# Reshaping a minibinder's interface with FabZ

The target is FabZ from Brumimicrobium.

Target sequence: MESIISEHEIQNLLPQKAPFTMVSHLLSFDSESIKTGLNIEDHNIFIEEGCFNESGMIENIAQSIALHIGYRYQLLNIEAPLGYIGAVNKVQLFKRPKVNSEIVTVVNVIKEFMGVTLVEGKVLCNDEIMLTASMKTVLSET

Starting minibinder: MEKFKPLSIEIVQGPDGRAIVYLSLVNEETGEPTIVREPMSKEEAEEFLKKSEEEQIEEMLEEYKKFFKALIENQ

Predicted structure:
């Protein structure tokens, strides 16, 4: 996987630091979407029975959203506000990625209204859907 | 006020004591599942882990209710 920015730069843009960082690659970006990558390593804190679990994939989507916000503000040369994701909705688990797999996560902005952003996320492994979820973000004011 | 049934709680703690807590719940009226996600500092996690599971679930549910109310009341 080739990334638009380094893993170190990604970590600097995310509020969650190692070992909780669940995004390693920024694969594509535009105003309404982001695609991220993560290699599922065997020491990852979300590994259960040789697989990346549901909570790990939820965290990967949440951090992909945070990266979308952080990278957008970096491109505008404006300090990013703090974002809060309090709830994850419409979670559907299809399959769990195995250790040593690579996942690609696609997040689309569905609606923005009055400081609340509704997004949908999809985790893929070998082009197969692993998990889908919907999330709402609320940005703090600086 | 909507009624939510907690299904399970998961606490994922890192080696330095920081944690992320996930509460799975379902809206009893619609059947829609929701997961409440709360990252915690080391100090917050230490205090949270001392509580019983029932107390942990109730705390997480109260945080979700506050978020939900704020979401509705904010334009």
């Amino acid at each position: 996987m080739e990334s638009i920015i380094s893993e170190h730069e990604i970590q600097n843009l995310l509020p969650q630091k190692a070992p909780f960082t669940m995004v390693s690659h920024l694969l594509s970006f535009d105003s309404e979407s982001i695609k991220t990558g993560l290699n599922i390593e065997d020491h990852n804190i979300f590994i259960e029975e040789g697989c990346f679990n549901e909570s790990g994939m939820i965290e990967n989507i949440a951090q992909s959203i945070a990266l979308h916000i952080g990278y957008r503000y970096q491109l505008l040369n404006i300090e990013a506000p703090l974002g809060y994701i309090g709830a994850v909705n419409k979670v559907q688990l299809f399959k769990r990625p195995k250790v040593n797999s690579e996942i690609v996560t696609v997040v689309n902005v569905i609606k923005e209204f009055m400081g609340v952003t509704l997004v949908e996320g999809k985790v893929l492994c070998n082009d197969e859907i692993m998990l889908t979820a919907s999330m709402k973000t609320v940005l703090s004011e600086t | 006020m909507e009624k939510f049934k907690p299904l399970s709680i998961e606490i994922v703690q890192g080696p330095d004591g920081r944690a992320i807590v996930y509460l799975s719940l379902v809206n009893e009226e619609t059947g829609e599942p929701t997961i409440v996600r709360e990252p915690m500092s080391k100090e917050e996690a230490e205090e949270f882990l001392k509580k019983s599971e029932e107390e942990q679930i109730e705390e997480m549910l109260e945080e979700y209710k506050k978020f939900f109310k704020a979401l509705i009341e904010n334009q």

All structures and binding effects described here are inferred by computation; none has been measured.

## 1. E10H

E10H, on the binder's first strand, leaves predicted affinity essentially unchanged. The glutamate hydrogen-bonds to target S55 but lies near the like charge of target E48. Histidine removes that negative charge and only grazes S55, while several contacts shift elsewhere. Relief of repulsion may offset the lost hydrogen bond. The starting sequence remains the working design.

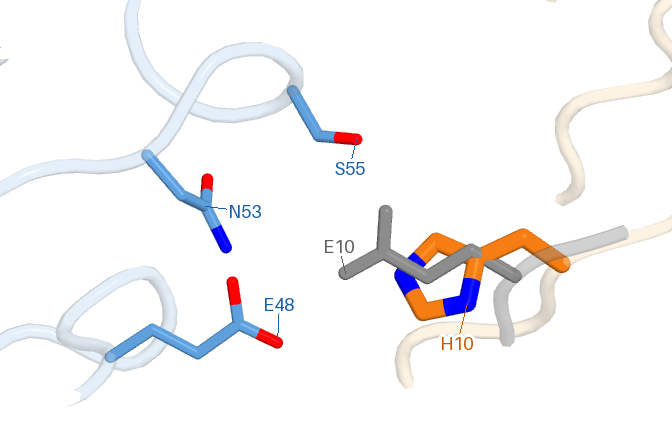
E10H beside target E48, N53 and S55, with the old side chain in gray, the new one in orange and target residues in blue. In every panel, a dashed line is a polar contact in that particular model; the text goes by what most predictions agree on, which may be fewer bonds.

## 2. R37L

With R37L, on the third strand, the modelled interface deteriorates. Arginine forms a salt bridge with target E59 and rests against target A62. The variant cannot be placed reliably on FabZ, so its contacts are unknown, but a shorter, uncharged leucine would presumably leave E59 without its charge partner. R37 stays.

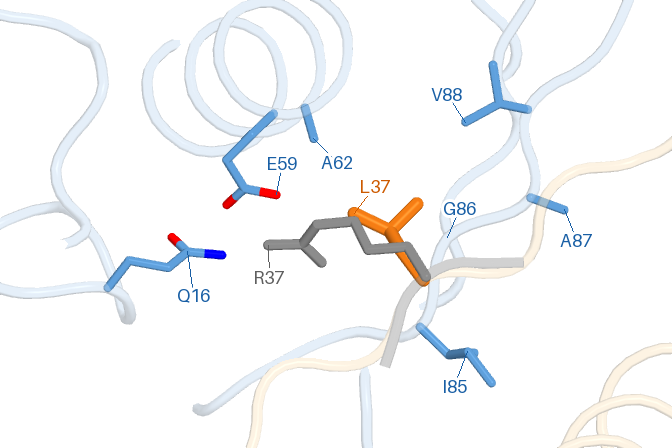
R37L with nearby target residues, including E59, A62, I85 and G86.

## 3. V12F

V12F, on the first strand, is predicted to destabilize the complex. Valine sits against target I45 and F46, a hydrophobic patch that might seem to suit an aromatic ring. No dependable binding mode emerges for the variant, so I can only infer that phenylalanine is too bulky for the space. The working design keeps valine.

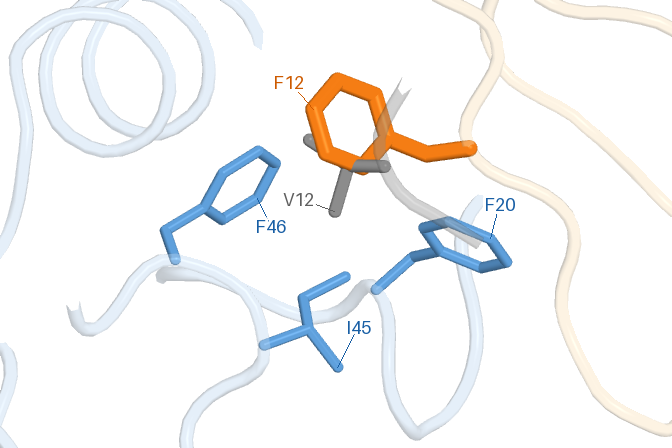
V12F next to target F20, I45 and F46.

## 4. G14A

Predicted affinity increases sharply with G14A, further along the first strand. Glycine hardly reaches target F20, whereas the alanine methyl lies against both P19 and F20. Binder P15 gives up its own contact with target P19, and binder E32 gains one with target K90.

The methyl probably fills a small hydrophobic gap beside the two rings. Alanine also has less backbone freedom than glycine, which may help steady the strand. This variant becomes the working design.

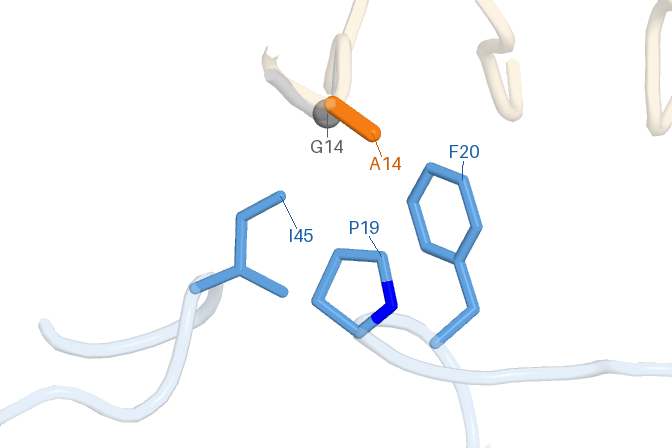
G14A alongside target P19, F20 and I45.

## 5. L71D

The modelled interface deteriorates when L71D is introduced in the second helix. Leucine touches target V116, K136 and V138. Aspartate retains only K136, with which it forms a salt bridge, and binder F67 loses contact with target G86. In this background, the new ion pair apparently does not repay the lost nonpolar contact. The mutation is dropped.

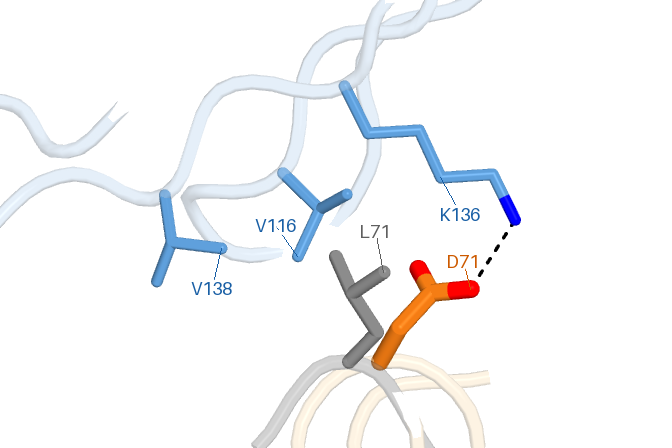
L71D with target V116, K136 and V138.

## 6. R37K

R37K is predicted to destabilize the complex severely. In the working design, arginine pairs with target E59, lies against A62 and hydrogen-bonds to the backbone of I85, while its own main chain bonds to that of target G86. Lysine preserves the salt bridge and the main-chain bond but loses A62 and I85.

Positive charge alone therefore seems insufficient. Arginine's flat guanidinium can donate hydrogen bonds in several directions at once, an arrangement that neither lysine nor leucine reproduces. R37 is retained.

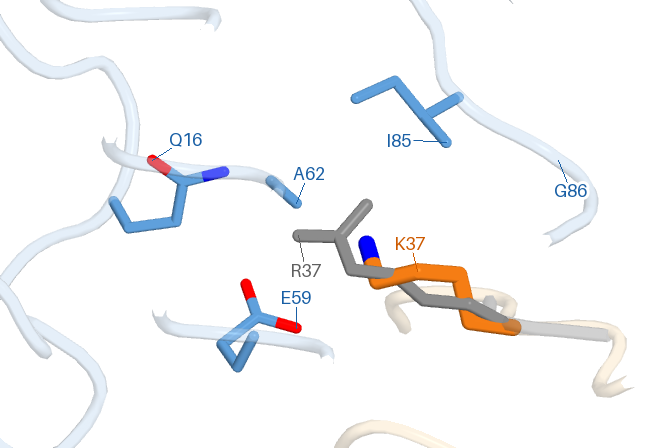
R37K among target Q16, E59, A62, I85 and G86.

## 7. R18Y

R18Y, on the second strand, brings a large decrease in predicted affinity. Arginine hydrogen-bonds to the backbone of target A18 and leans on F20. Tyrosine still meets F20 but hydrogen-bonds to target Q16 instead, resting against it.

The effects spread. Some contacts appear elsewhere, but binder E10, V12 and Y22 lose target N53, I45 and F46, respectively. The bond to A18 may help seat this side of the binder's sheet, and R18 stays.

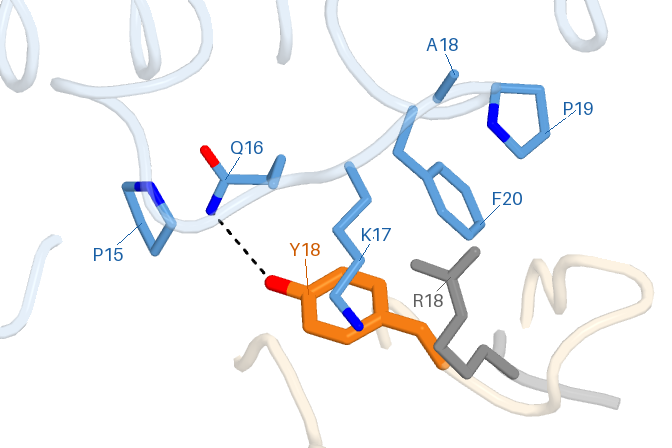
R18Y beside the target segment from P15 to F20.

## 8. A14R

The modelled interface deteriorates badly with A14R. Alanine fits against target P19 and F20, while the arginine variant has no trustworthy placement from which to read contacts. A long, charged side chain is plausibly a poor match for a nonpolar niche that suits a methyl group. The working design keeps A14.

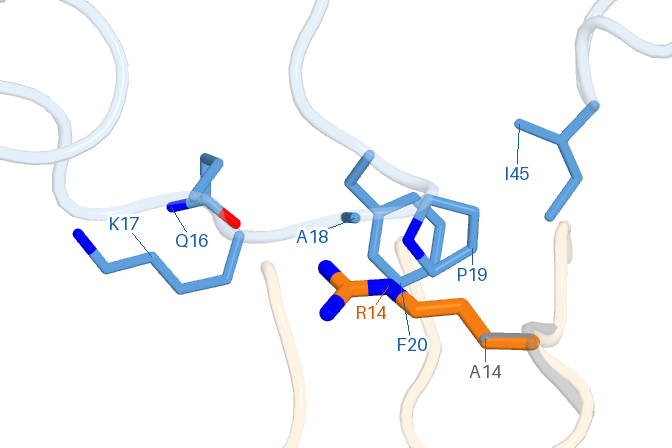
A14R laid onto the earlier design's pose, near target residues including P19, F20 and I45.

## 9. Q75M

Q75M, at the binder's C terminus, makes no appreciable difference to predicted affinity. Glutamine only brushes target F113, and methionine finds no lasting partner. This position seems too peripheral for extra hydrophobicity to count, and the mutation is not kept.

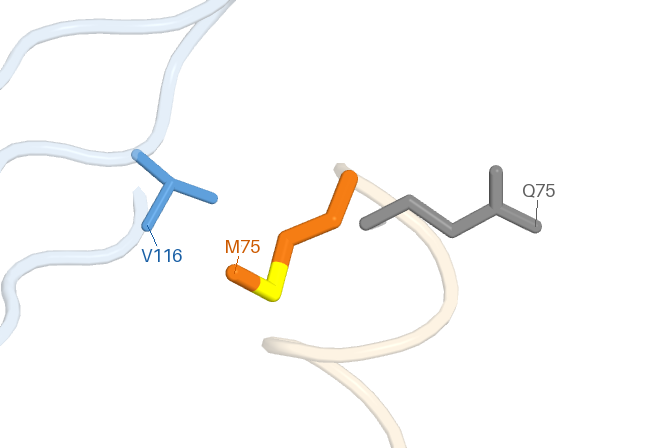
Q75M shown with target V116.

## 10. P33K

P33K, on the third strand, improves the modelled interface greatly. Proline already takes part in main-chain hydrogen bonding with target K90 and V91 and lies against both. Lysine keeps the backbone pairing and the nonpolar contact with V91, and adds a salt bridge to target E54. Elsewhere, binder R37 settles against target G86 and binder N74 reaches target V138.

The new charge pair is a likely source of the gain. Replacing proline, which lacks an amide hydrogen and fits poorly in regular strands, may also help; this variant cannot separate the two effects. P33K joins G14A in the working design.

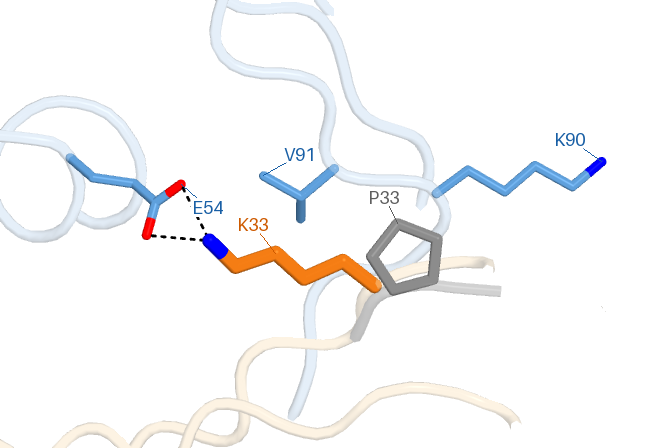
P33K with target E54, K90 and V91.

## 11. F67E

Predicted affinity holds about steady with F67E, in the second helix. The phenyl ring covers target Y84, G86 and A87, whereas glutamate merely skims the last two. Binder E38 also loses its hydrogen bond to target Y84, and binder N74 its contact with target V138. The contacts do not explain why these losses cost so little. F67 stays.

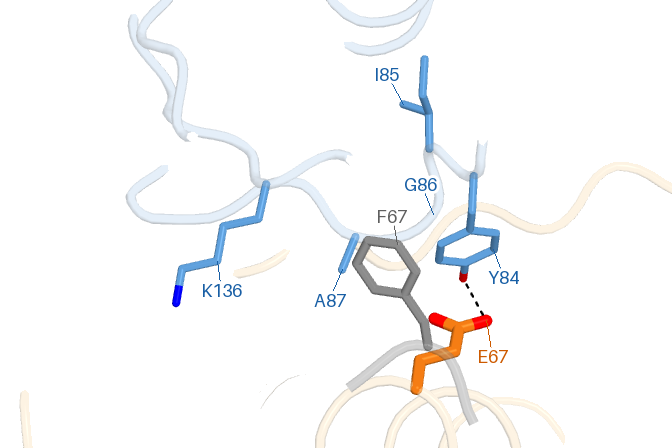
F67E near target Y84 through A87 and K136.

## 12. I35V

I35V, on the third strand, is predicted neither to stabilize nor to destabilize the complex appreciably. Isoleucine touches target E54, I58 and V91. The shorter valine reaches only I58 but preserves the main-chain hydrogen bond with target V88. That bond and a smaller branched side chain may be enough here. The working design is unchanged.

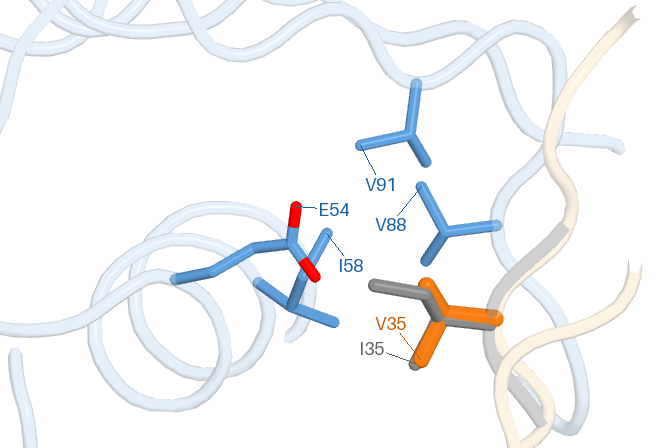
I35V among target E54, I58, V88 and V91.

## 13. E10H

On the G14A/P33K background, E10H again has little effect on predicted affinity. Glutamate now hydrogen-bonds to target N53 and S55. Histidine keeps the bond to S55, and binder N74 slips off target V138. Neutral results in both backgrounds suggest that this position does not need a negative charge. Histidine is not adopted.

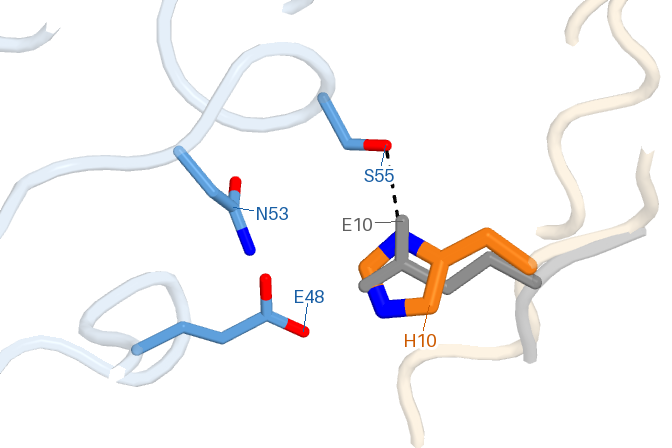
E10H with target E48, N53 and S55.

## 14. T34V

The modelled interface is about as favorable with T34V, on the third strand, as without it. Threonine hydrogen-bonds to target N89, and the similarly shaped valine simply rests against that residue. The hydroxyl appears dispensable, perhaps because nonpolar contact compensates for it. T34 remains.

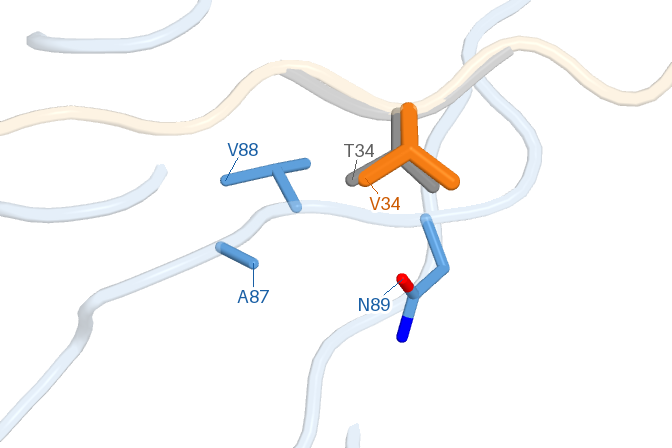
T34V beside target A87, V88 and N89.

## 15. L71D

With G14A/P33K in place, L71D leaves predicted affinity roughly level. Leucine here contacts target K136 and V138, while aspartate touches K136 without a salt bridge. Binder N74 moves from target V138 to V116.

The same mutation is unfavorable in variant 5, so its cost depends on the background. Leucine no longer meets target V116 and may have less to lose, or binder K33 may make the complex less reliant on this helix. The working design keeps L71.

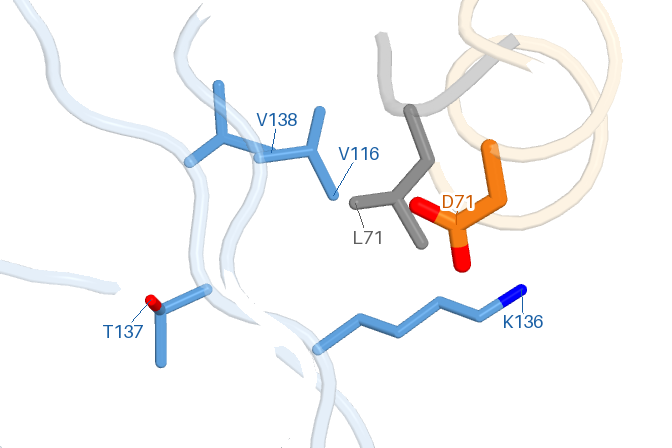
L71D near target V116, K136, T137 and V138.

## 16. E32Y

E32Y, on the third strand, neither improves nor worsens the modelled interface noticeably. Glutamate and tyrosine both lie against target K90, and binder N74 loses target V138 in the variant. Glutamate makes no salt bridge with K90, which may be why its charge is expendable. The mutation is set aside.

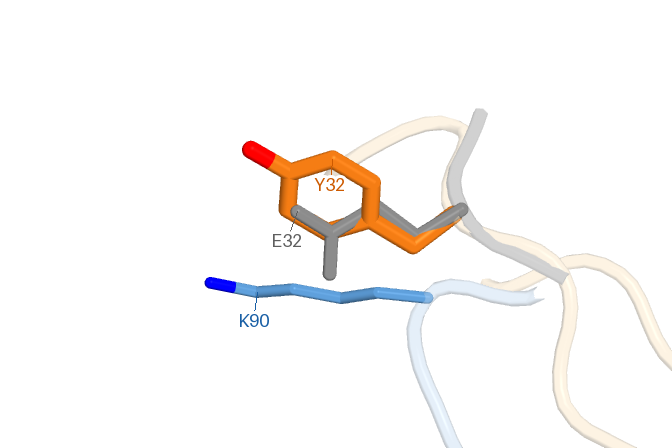
E32Y next to target K90.

## 17. T34S

The predicted stability of the complex is much the same with T34S. Serine preserves the hydrogen bond to target N89, though binder N74 parts from target V138. Together with T34V, this suggests that either the methyl or the hydroxyl of threonine can be spared. The working design retains T34.

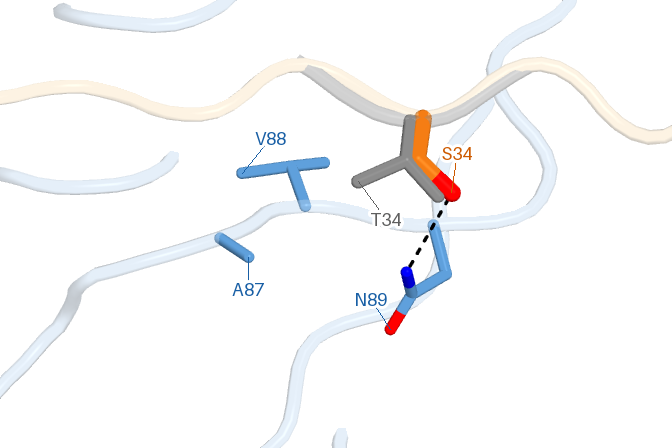
T34S with target A87, V88 and N89.

## 18. A14E

Predicted affinity decreases steeply with A14E. Like alanine, glutamate contacts target P19 and F20, but binder I20, R37 and N74 lose their close packing with target E59, G86 and V138, respectively. Placing a carboxylate against nonpolar rings probably carries a desolvation cost, and its bulk may nudge the binder out of position. A14 stays.

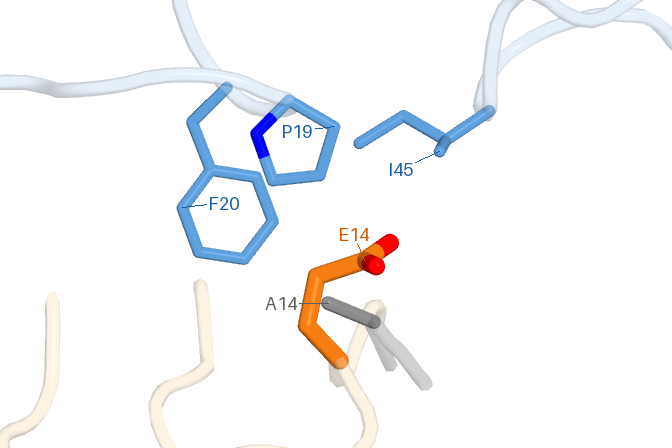
A14E alongside target P19, F20 and I45.

## The resulting design and what FabZ favors

The best design is G14A/P33K, whose interface is modelled with confidence and is predicted to be far better than the starting one.

Final sequence: MEKFKPLSIEIVQAPDGRAIVYLSLVNEETGEKTIVREPMSKEEAEEFLKKSEEEQIEEMLEEYKKFFKALIENQ

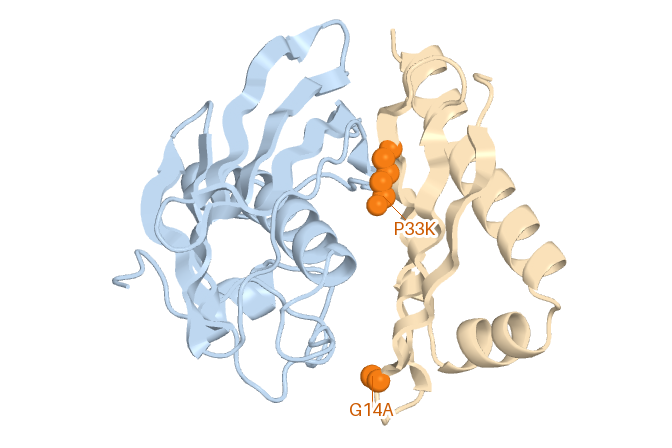
The whole final complex, with FabZ in pale blue, the binder in pale orange and the side chains introduced by G14A/P33K as orange spheres.

The predictions favor a binder whose third strand pairs with the target backbone at G86, V88, K90 and V91 while offering basic side chains to nearby glutamates. Binder position 33 does much better with lysine, which reaches target E54, than with proline. Position 37 favors arginine, which engages both target E59 and the I85 backbone; leucine and even lysine are disfavored. Between them, position 35 accepts isoleucine or valine against target I58.

On the first strand, the models prefer compact hydrophobic residues: valine over phenylalanine at 12, against target I45 and F46, and alanine at 14, against target P19 and F20. Glycine seems too small at 14, and long, charged residues of either sign are best avoided there. On the second strand, arginine at 18, bonded to the backbone of target A18, is strongly preferred to tyrosine. Binder I20 and Y22 also line the interface but remain untested.

Binder positions 10, 32, 34, 67 and 75 tolerate the substitutions tried without gaining from them, and leucine is a safer choice than aspartate at 71. Above all, the predictions favor keeping K33, R37 and R18 for their polar contacts, avoiding bulk at 12, and keeping 14 small and nonpolar.